# Designing a Minibinder Against a Bacterial Ubiquitin-Like Domain

An arginine projects from a helix of the target, a bacterial ubiquitin-like domain-containing protein, near an exposed strand edge. This helix and strand form the site for a 77-residue minibinder. Nothing here is measured experimentally: structures and effects on binding are all computed.

Target sequence: MGATRLRVLDISGSRATEVEAPDDVAINRVLTVLIERMNLPLNSPDGQLMSYKLHHRRSGRQLLDHQTLADVGVVDGDELRLQPEITAG

Starting binder: SIIRMRQIRAKNGSVLVYVRPLESGEPVAVFVFDSDRDRRRLIRFLRRRGISFEVTLYGVIRVSEKDYELALRFLQQ

That arginine, target R37, initially meets binder S1, I3 and Y18. The backbones of binder I3 and M5 pair with the target strand at E18 and E20, while the binder's sheet covers the target helix from R29 to R37. Each candidate is made from the incumbent, the best design so far, and its mutations persist only if it takes that place. Below, residues belong to the binder unless assigned to the target.

## The paired strand and the interface margins

The first candidate combines I3→V with S64→P. I3 rests against target T17, V19 and R37, whereas S64 has no lasting target contact. The pair is predicted to stabilize the complex and becomes the incumbent. Valine gives up target T17 but retains the other packing and the backbone pairing. The smaller branched side chain may fit better between strand and helix, although the proline could also contribute.

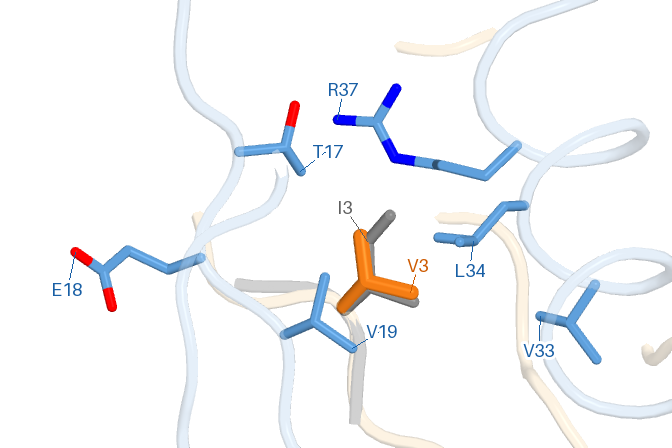
I3→V near target T17, V19 and R37, with the old side chain gray, the new one orange and target residues blue. Dashes in these pictures mark polar contacts in a single prediction; the discussion ignores those that don't recur across predictions.

Next come S14→Y and S24→Y. S14 hydrogen-bonds to target R29, and loop residue S24 has no regular partner. The prediction is essentially unchanged, so the incumbent stays. Y14 loses target R29, while Y24 packs against target R37 and hydrogen-bonds to it. Loss and gain may cancel, or both may matter little.

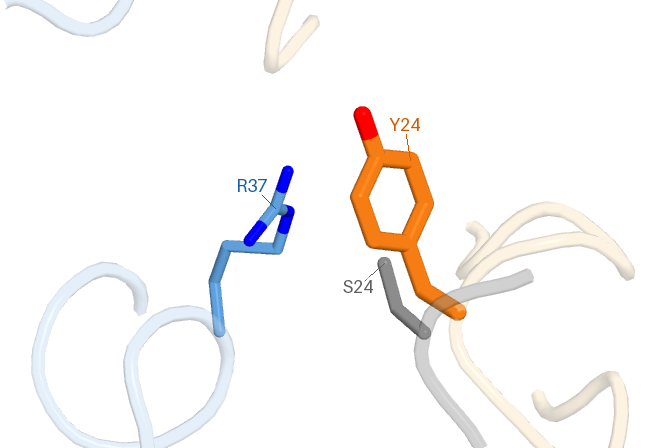
S24→Y beside target R37.

I2→K replaces a first-strand residue lying against target E18 and V19, and T56→M alters one that grazes target E36. This candidate comes out behind in the prediction. K2 only brushes target T17 and E18, forming no salt bridge, and M56 makes no sustained contact. Lost nonpolar packing along the strand is a plausible cause.

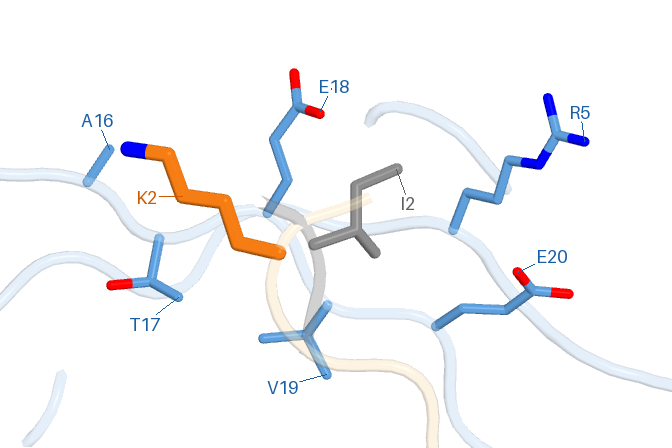
I2→K near target T17, E18 and V19.

R9→A and D34→A shorten two charged side chains, the first without steady target contact, the second just reaching target R29. Predicted stability holds level, and neither is kept. A34 packs against target R29, suggesting that this design does not depend on an acid there.

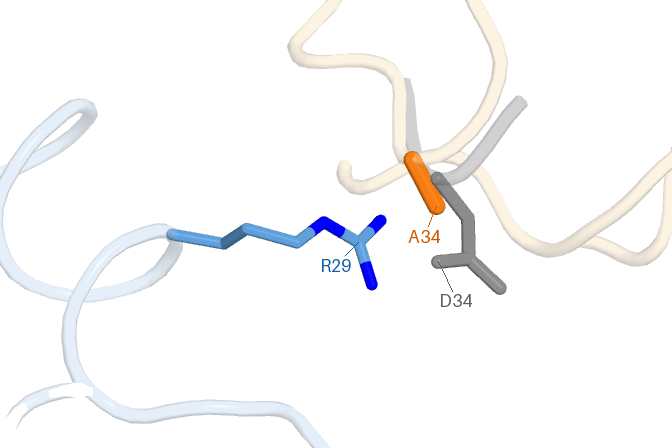
D34→A beside target R29.

## The nonpolar centre and the helix face

S14→Q and L16→M both fall on the third strand, where S14 bonds to target R29 and L16 nestles among target P22, V25, R29, V30 and V33. Together they are predicted to destabilize the complex severely. Q14 disengages, M16 loses target P22, and V32 stops packing against target R29. Since tyrosine at position 14 also loses the hydrogen bonds without a net penalty, suspicion falls on flexible methionine replacing branched leucine, though neither mutation is isolated.

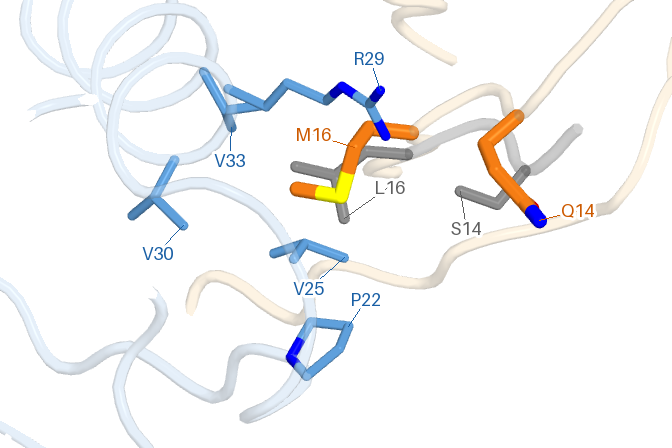
L16→M and S14→Q with target P22, V25, R29, V30 and V33.

V3→I restores the original residue beside target V19 and R37, while M5→F enlarges a side chain seated among target A21, V30, V33 and L34. The candidate falls far behind in the prediction. I3 regains target T17, F5 exchanges target L34 for P22, and nearby L16 loses target P22. Y18 also loses its hydrogen bond to target R37. A rigid ring may disturb neighbours that methionine accommodates, with isoleucine possibly adding to the cost.

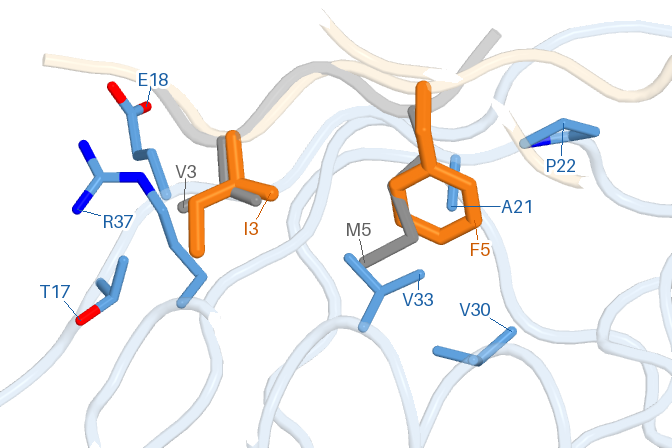
V3→I and M5→F with target T17, A21, P22, V33 and R37.

On the fourth strand, V30→K changes a residue lightly touching target E36, and V32→S one packed against target R29 and T32. The predicted effect is destabilizing. K30 forms a salt bridge to target E36, but R20 loses its own, and S32 keeps only a backbone hydrogen bond to target R29. The design apparently swaps one ion pair for another while surrendering nonpolar contact.

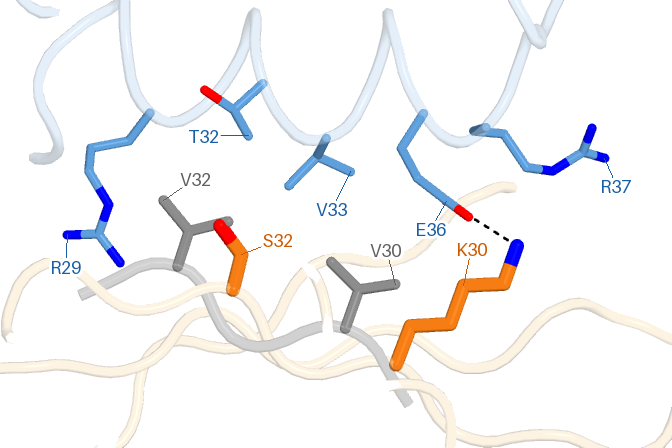
V30→K and V32→S facing target R29, T32 and E36.

## The charged rim

I2→W, at the position resting on target E18 and V19, accompanies S24→Y in the unengaged loop. The candidate draws level in the prediction and is set aside. W2 spreads across target R5, E18, V19 and E20 and hydrogen-bonds to that E18, while Y24 again engages target R37. These additional contacts may be too exposed to offer much.

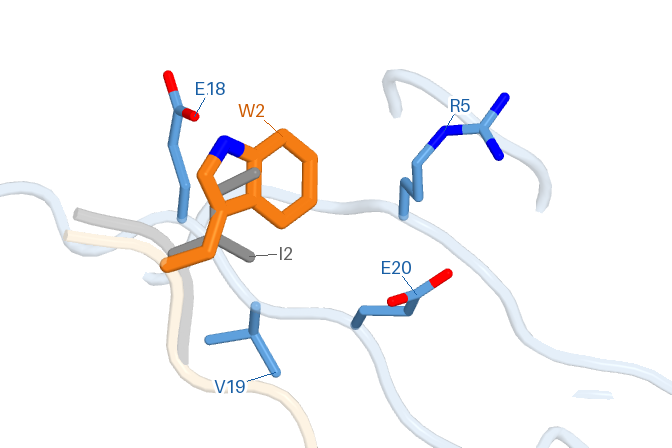
I2→W alongside target R5, E18, V19 and E20.

R4→K is paired with S14→D. R4 forms a salt bridge with target E20 close to the like-charged target R5, and S14 bonds to target R29. No appreciable change is predicted, and the incumbent remains. K4 touches target E20 without bridging it, and D14 does not engage target R29 despite its complementary charge. Relief of repulsion may offset the lost bonds.

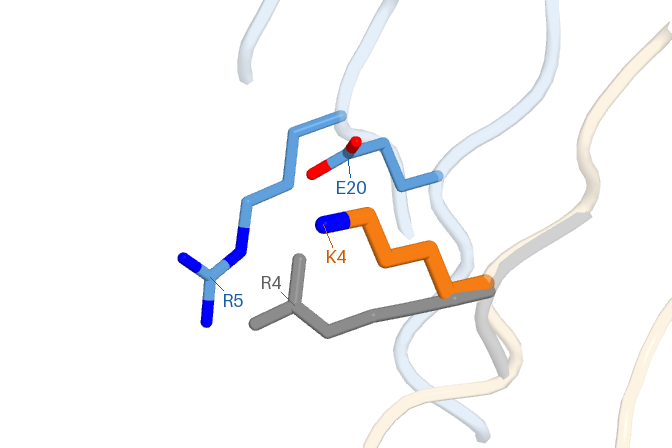
R4→K near target R5 and E20.

The following candidate carries Q7→K and T56→V. Q7, on the second strand, lies over target P22 and V25 and hydrogen-bonds to target D24; T56 skims target E36. It comes out ahead in the prediction, and both mutations are carried forward. K7 preserves the packing and forms a salt bridge with target D24, as suits a long aliphatic chain with a charged tip. That is the likeliest benefit, although V56, itself out of contact, may help L57 make its new contact with target E36.

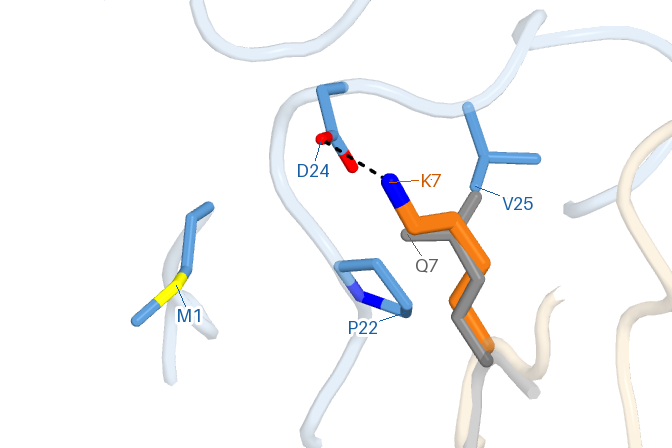
Q7→K with target P22, D24 and V25.

Y18→Q removes a ring that covers target V33 and R37 and hydrogen-bonds to the latter, while V32→L lengthens a residue against target R29 and T32. These mutations are predicted to destabilize the complex. Q18 keeps its packing partners but loses the hydrogen bond. L32 additionally reaches target V33, yet V30 leaves target E36 and F33 loses a backbone bond to target R29. The sheet may sit less snugly on the helix.

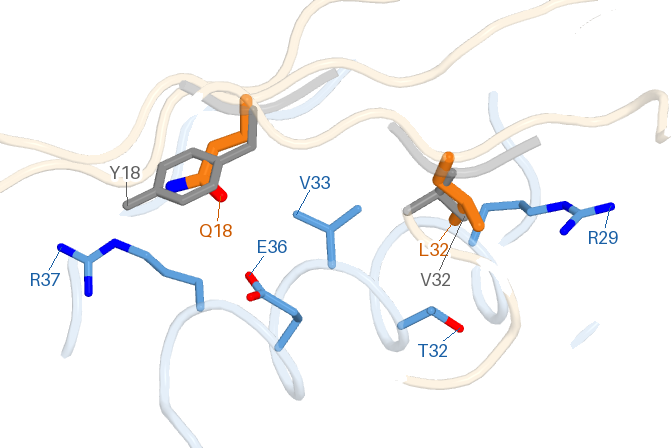
Y18→Q and V32→L against target R29, T32, V33 and R37.

R4→K and R62→H replace arginines that form salt bridges with target E20 and E36, respectively. The prediction puts this candidate behind. Neither bridge survives: K4 merely packs against its glutamate, and H62 scarcely reaches its own. Because R4→K appears earlier in a neutral pair, the shorter, largely uncharged histidine is the more probable liability.

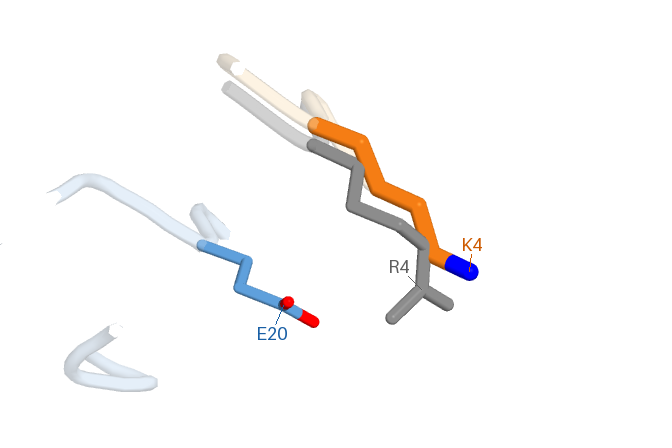
R4→K beside target E20.

## The groove between strand and helix

V3→I and V30→I each add a methylene group, the first beside target V19 and R37, the second against target E36. A less stable complex is predicted. I3 again adds target T17, and I30 retains its partner. The contacts show no clear defect, but the result agrees with a preference for valine at position 3.

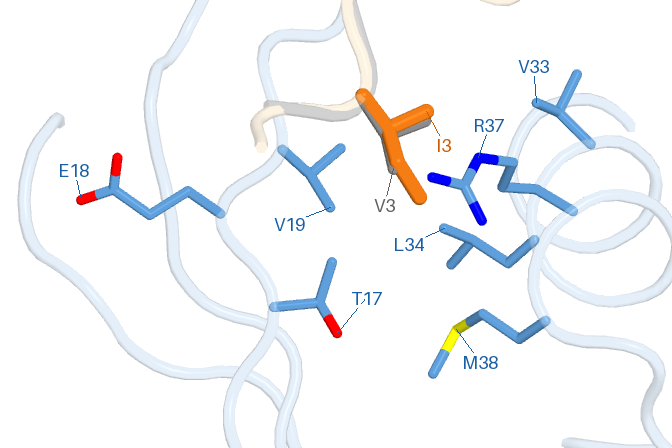
V3→I among target T17, V19, V33 and R37.

R4→K now joins M5→L. R4 bridges to target E20, and M5 contacts target A21, V30, V33 and L34. This combination trails the incumbent in the prediction. K4 loses the salt bridge, L5 packs only against target A21 and V33, and L16 withdraws from target P22, V30 and V33. Leucine's shorter, branched shape may loosen the whole nonpolar cluster.

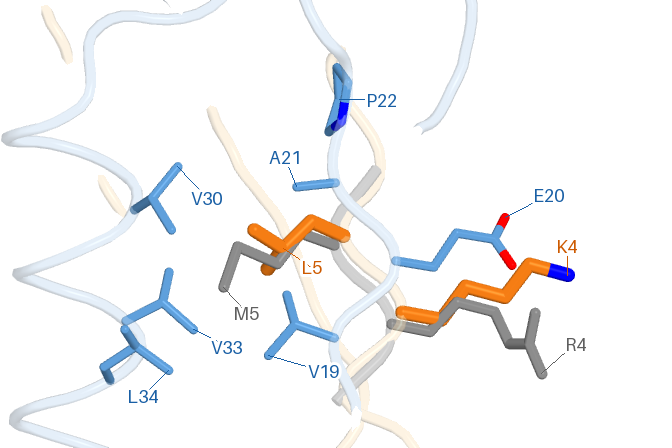
M5→L and R4→K with target E20, A21, V30, V33 and L34.

V3→R places a charge where valine meets target V19 and R37, and V60→I enlarges a sixth-strand residue in faint contact with target T32. The pair is predicted to destabilize the complex strongly. I60 packs against target T32 and E36, but R3 loses valine's packing and its backbone bond to target E18. A long cation near target R37 probably disrupts the strand pairing.

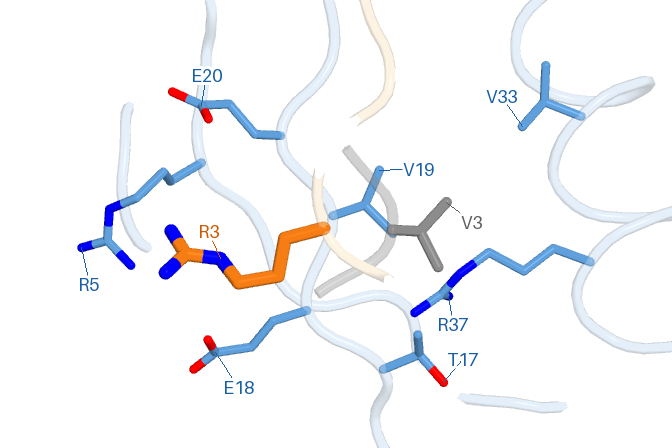
V3→R near target E18, V19, E20 and R37.

## The scaffold behind the interface

P21→R, in the third strand, and D67→Y, in a loop, change residues with no persistent target contact. The candidate comes out ahead in the prediction and becomes the incumbent. Neither new side chain engages the target. Elsewhere, S14 recovers hydrogen bonding to target R29, M5 trades target V30 and L34 for P22, and L16 leaves that proline. Removing a proline from the binder strand might relax the sheet, but the contacts do not settle the cause.

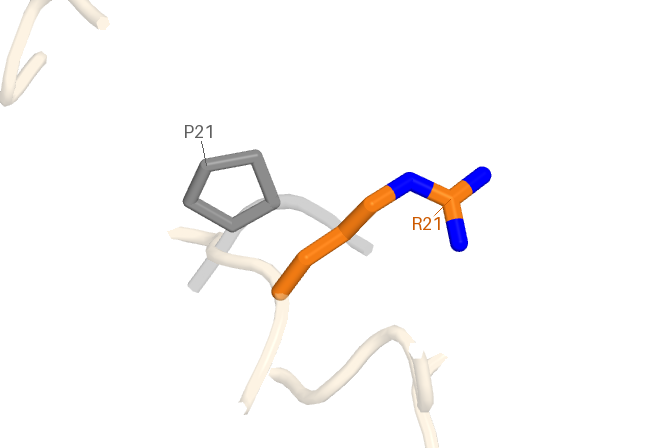
P21→R, with no target residue close enough to draw.

L72→V and Q76→L alter the binder's second helix, where neither original residue engages the target. Predicted stability is about the same, and the incumbent stands. The replacements also make no contact, which may explain the indifference.

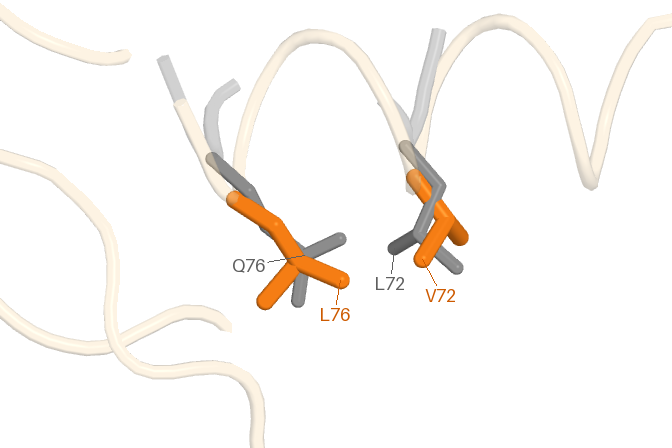
L72→V and Q76→L, with no target residue close enough to draw.

## Around the end of the target helix

R4→W is combined with R20→K. R4 bridges to target E20, while R20 bridges to target E36 and lies along target E36 and R37. A large loss of stability is predicted. W4 touches target E20 but cannot pair with its charge; K20 keeps its salt bridge but loses packing against target E36. Tryptophan's bulk and missing charge may be responsible, along with lysine's smaller contact surface.

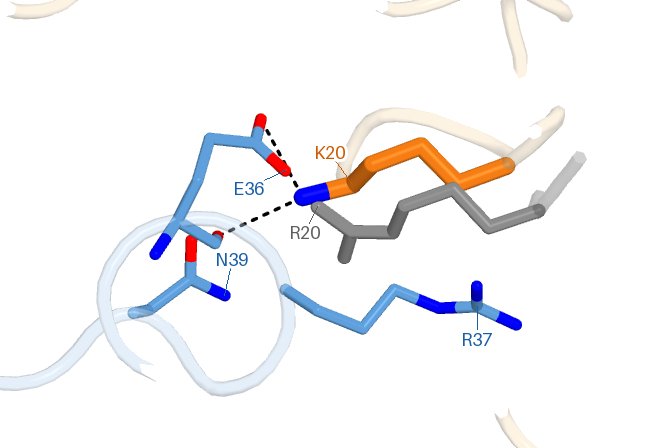
R20→K near target E36, R37 and N39.

V3→R appears with F33→Y. V3 pairs with the target strand and packs against target V19 and R37, whereas F33 only grazes target R29. In the prediction, this candidate lands far behind. Y33 remains marginal, while R3 loses the backbone pairing and sits against the like-charged target R37. Both candidates with arginine here fare very poorly, which points to that mutation.

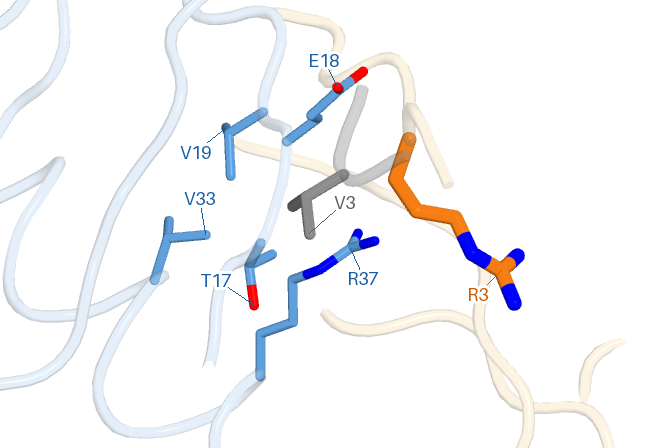
V3→R with target T17, E18, V19 and R37.

## The assembled interface

The best design carries I3→V, Q7→K, P21→R, T56→V, S64→P and D67→Y. It comes out far ahead of the start in the prediction, with a confidently modelled interface.

Final binder: SIVRMRKIRAKNGSVLVYVRRLESGEPVAVFVFDSDRDRRRLIRFLRRRGISFEVVLYGVIRVPEKYYELALRFLQQ

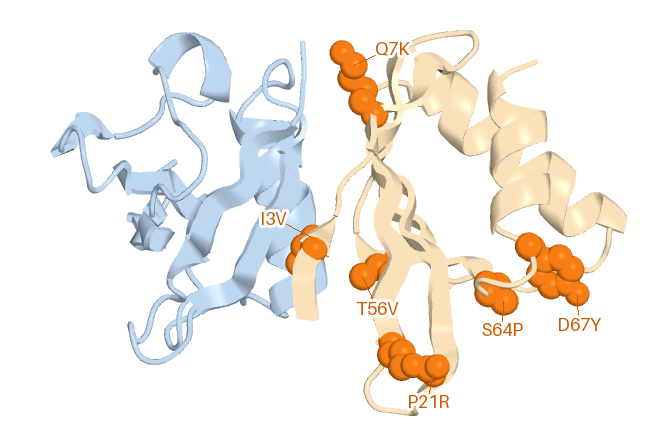
The final complex, with the target pale blue, the binder pale orange and side chains that differ from the start as orange spheres.

The predictions favor a binder that pairs its backbone with target E18 and E20 through positions 3 and 5, using compact valine at 3 and flexible methionine at 5. Over the helix they favor L16, Y18 and V32, which gather around target V33. Around this nonpolar centre, long basic side chains meet the target's acids: R4 with target E20, K7 with target D24, and R20 and R62 with target E36.

Because mutations come in pairs, individual preferences remain inferences. The predictions argue most consistently against arginine at position 3, and also disfavor aromatic bulk at 4 or 5, reshaping the central nonpolar side chains, and shortening R62. Extra aromatic contact at positions 2 and 24 brings no predicted gain, so close fit and matched charge appear to count for more than a wider footprint.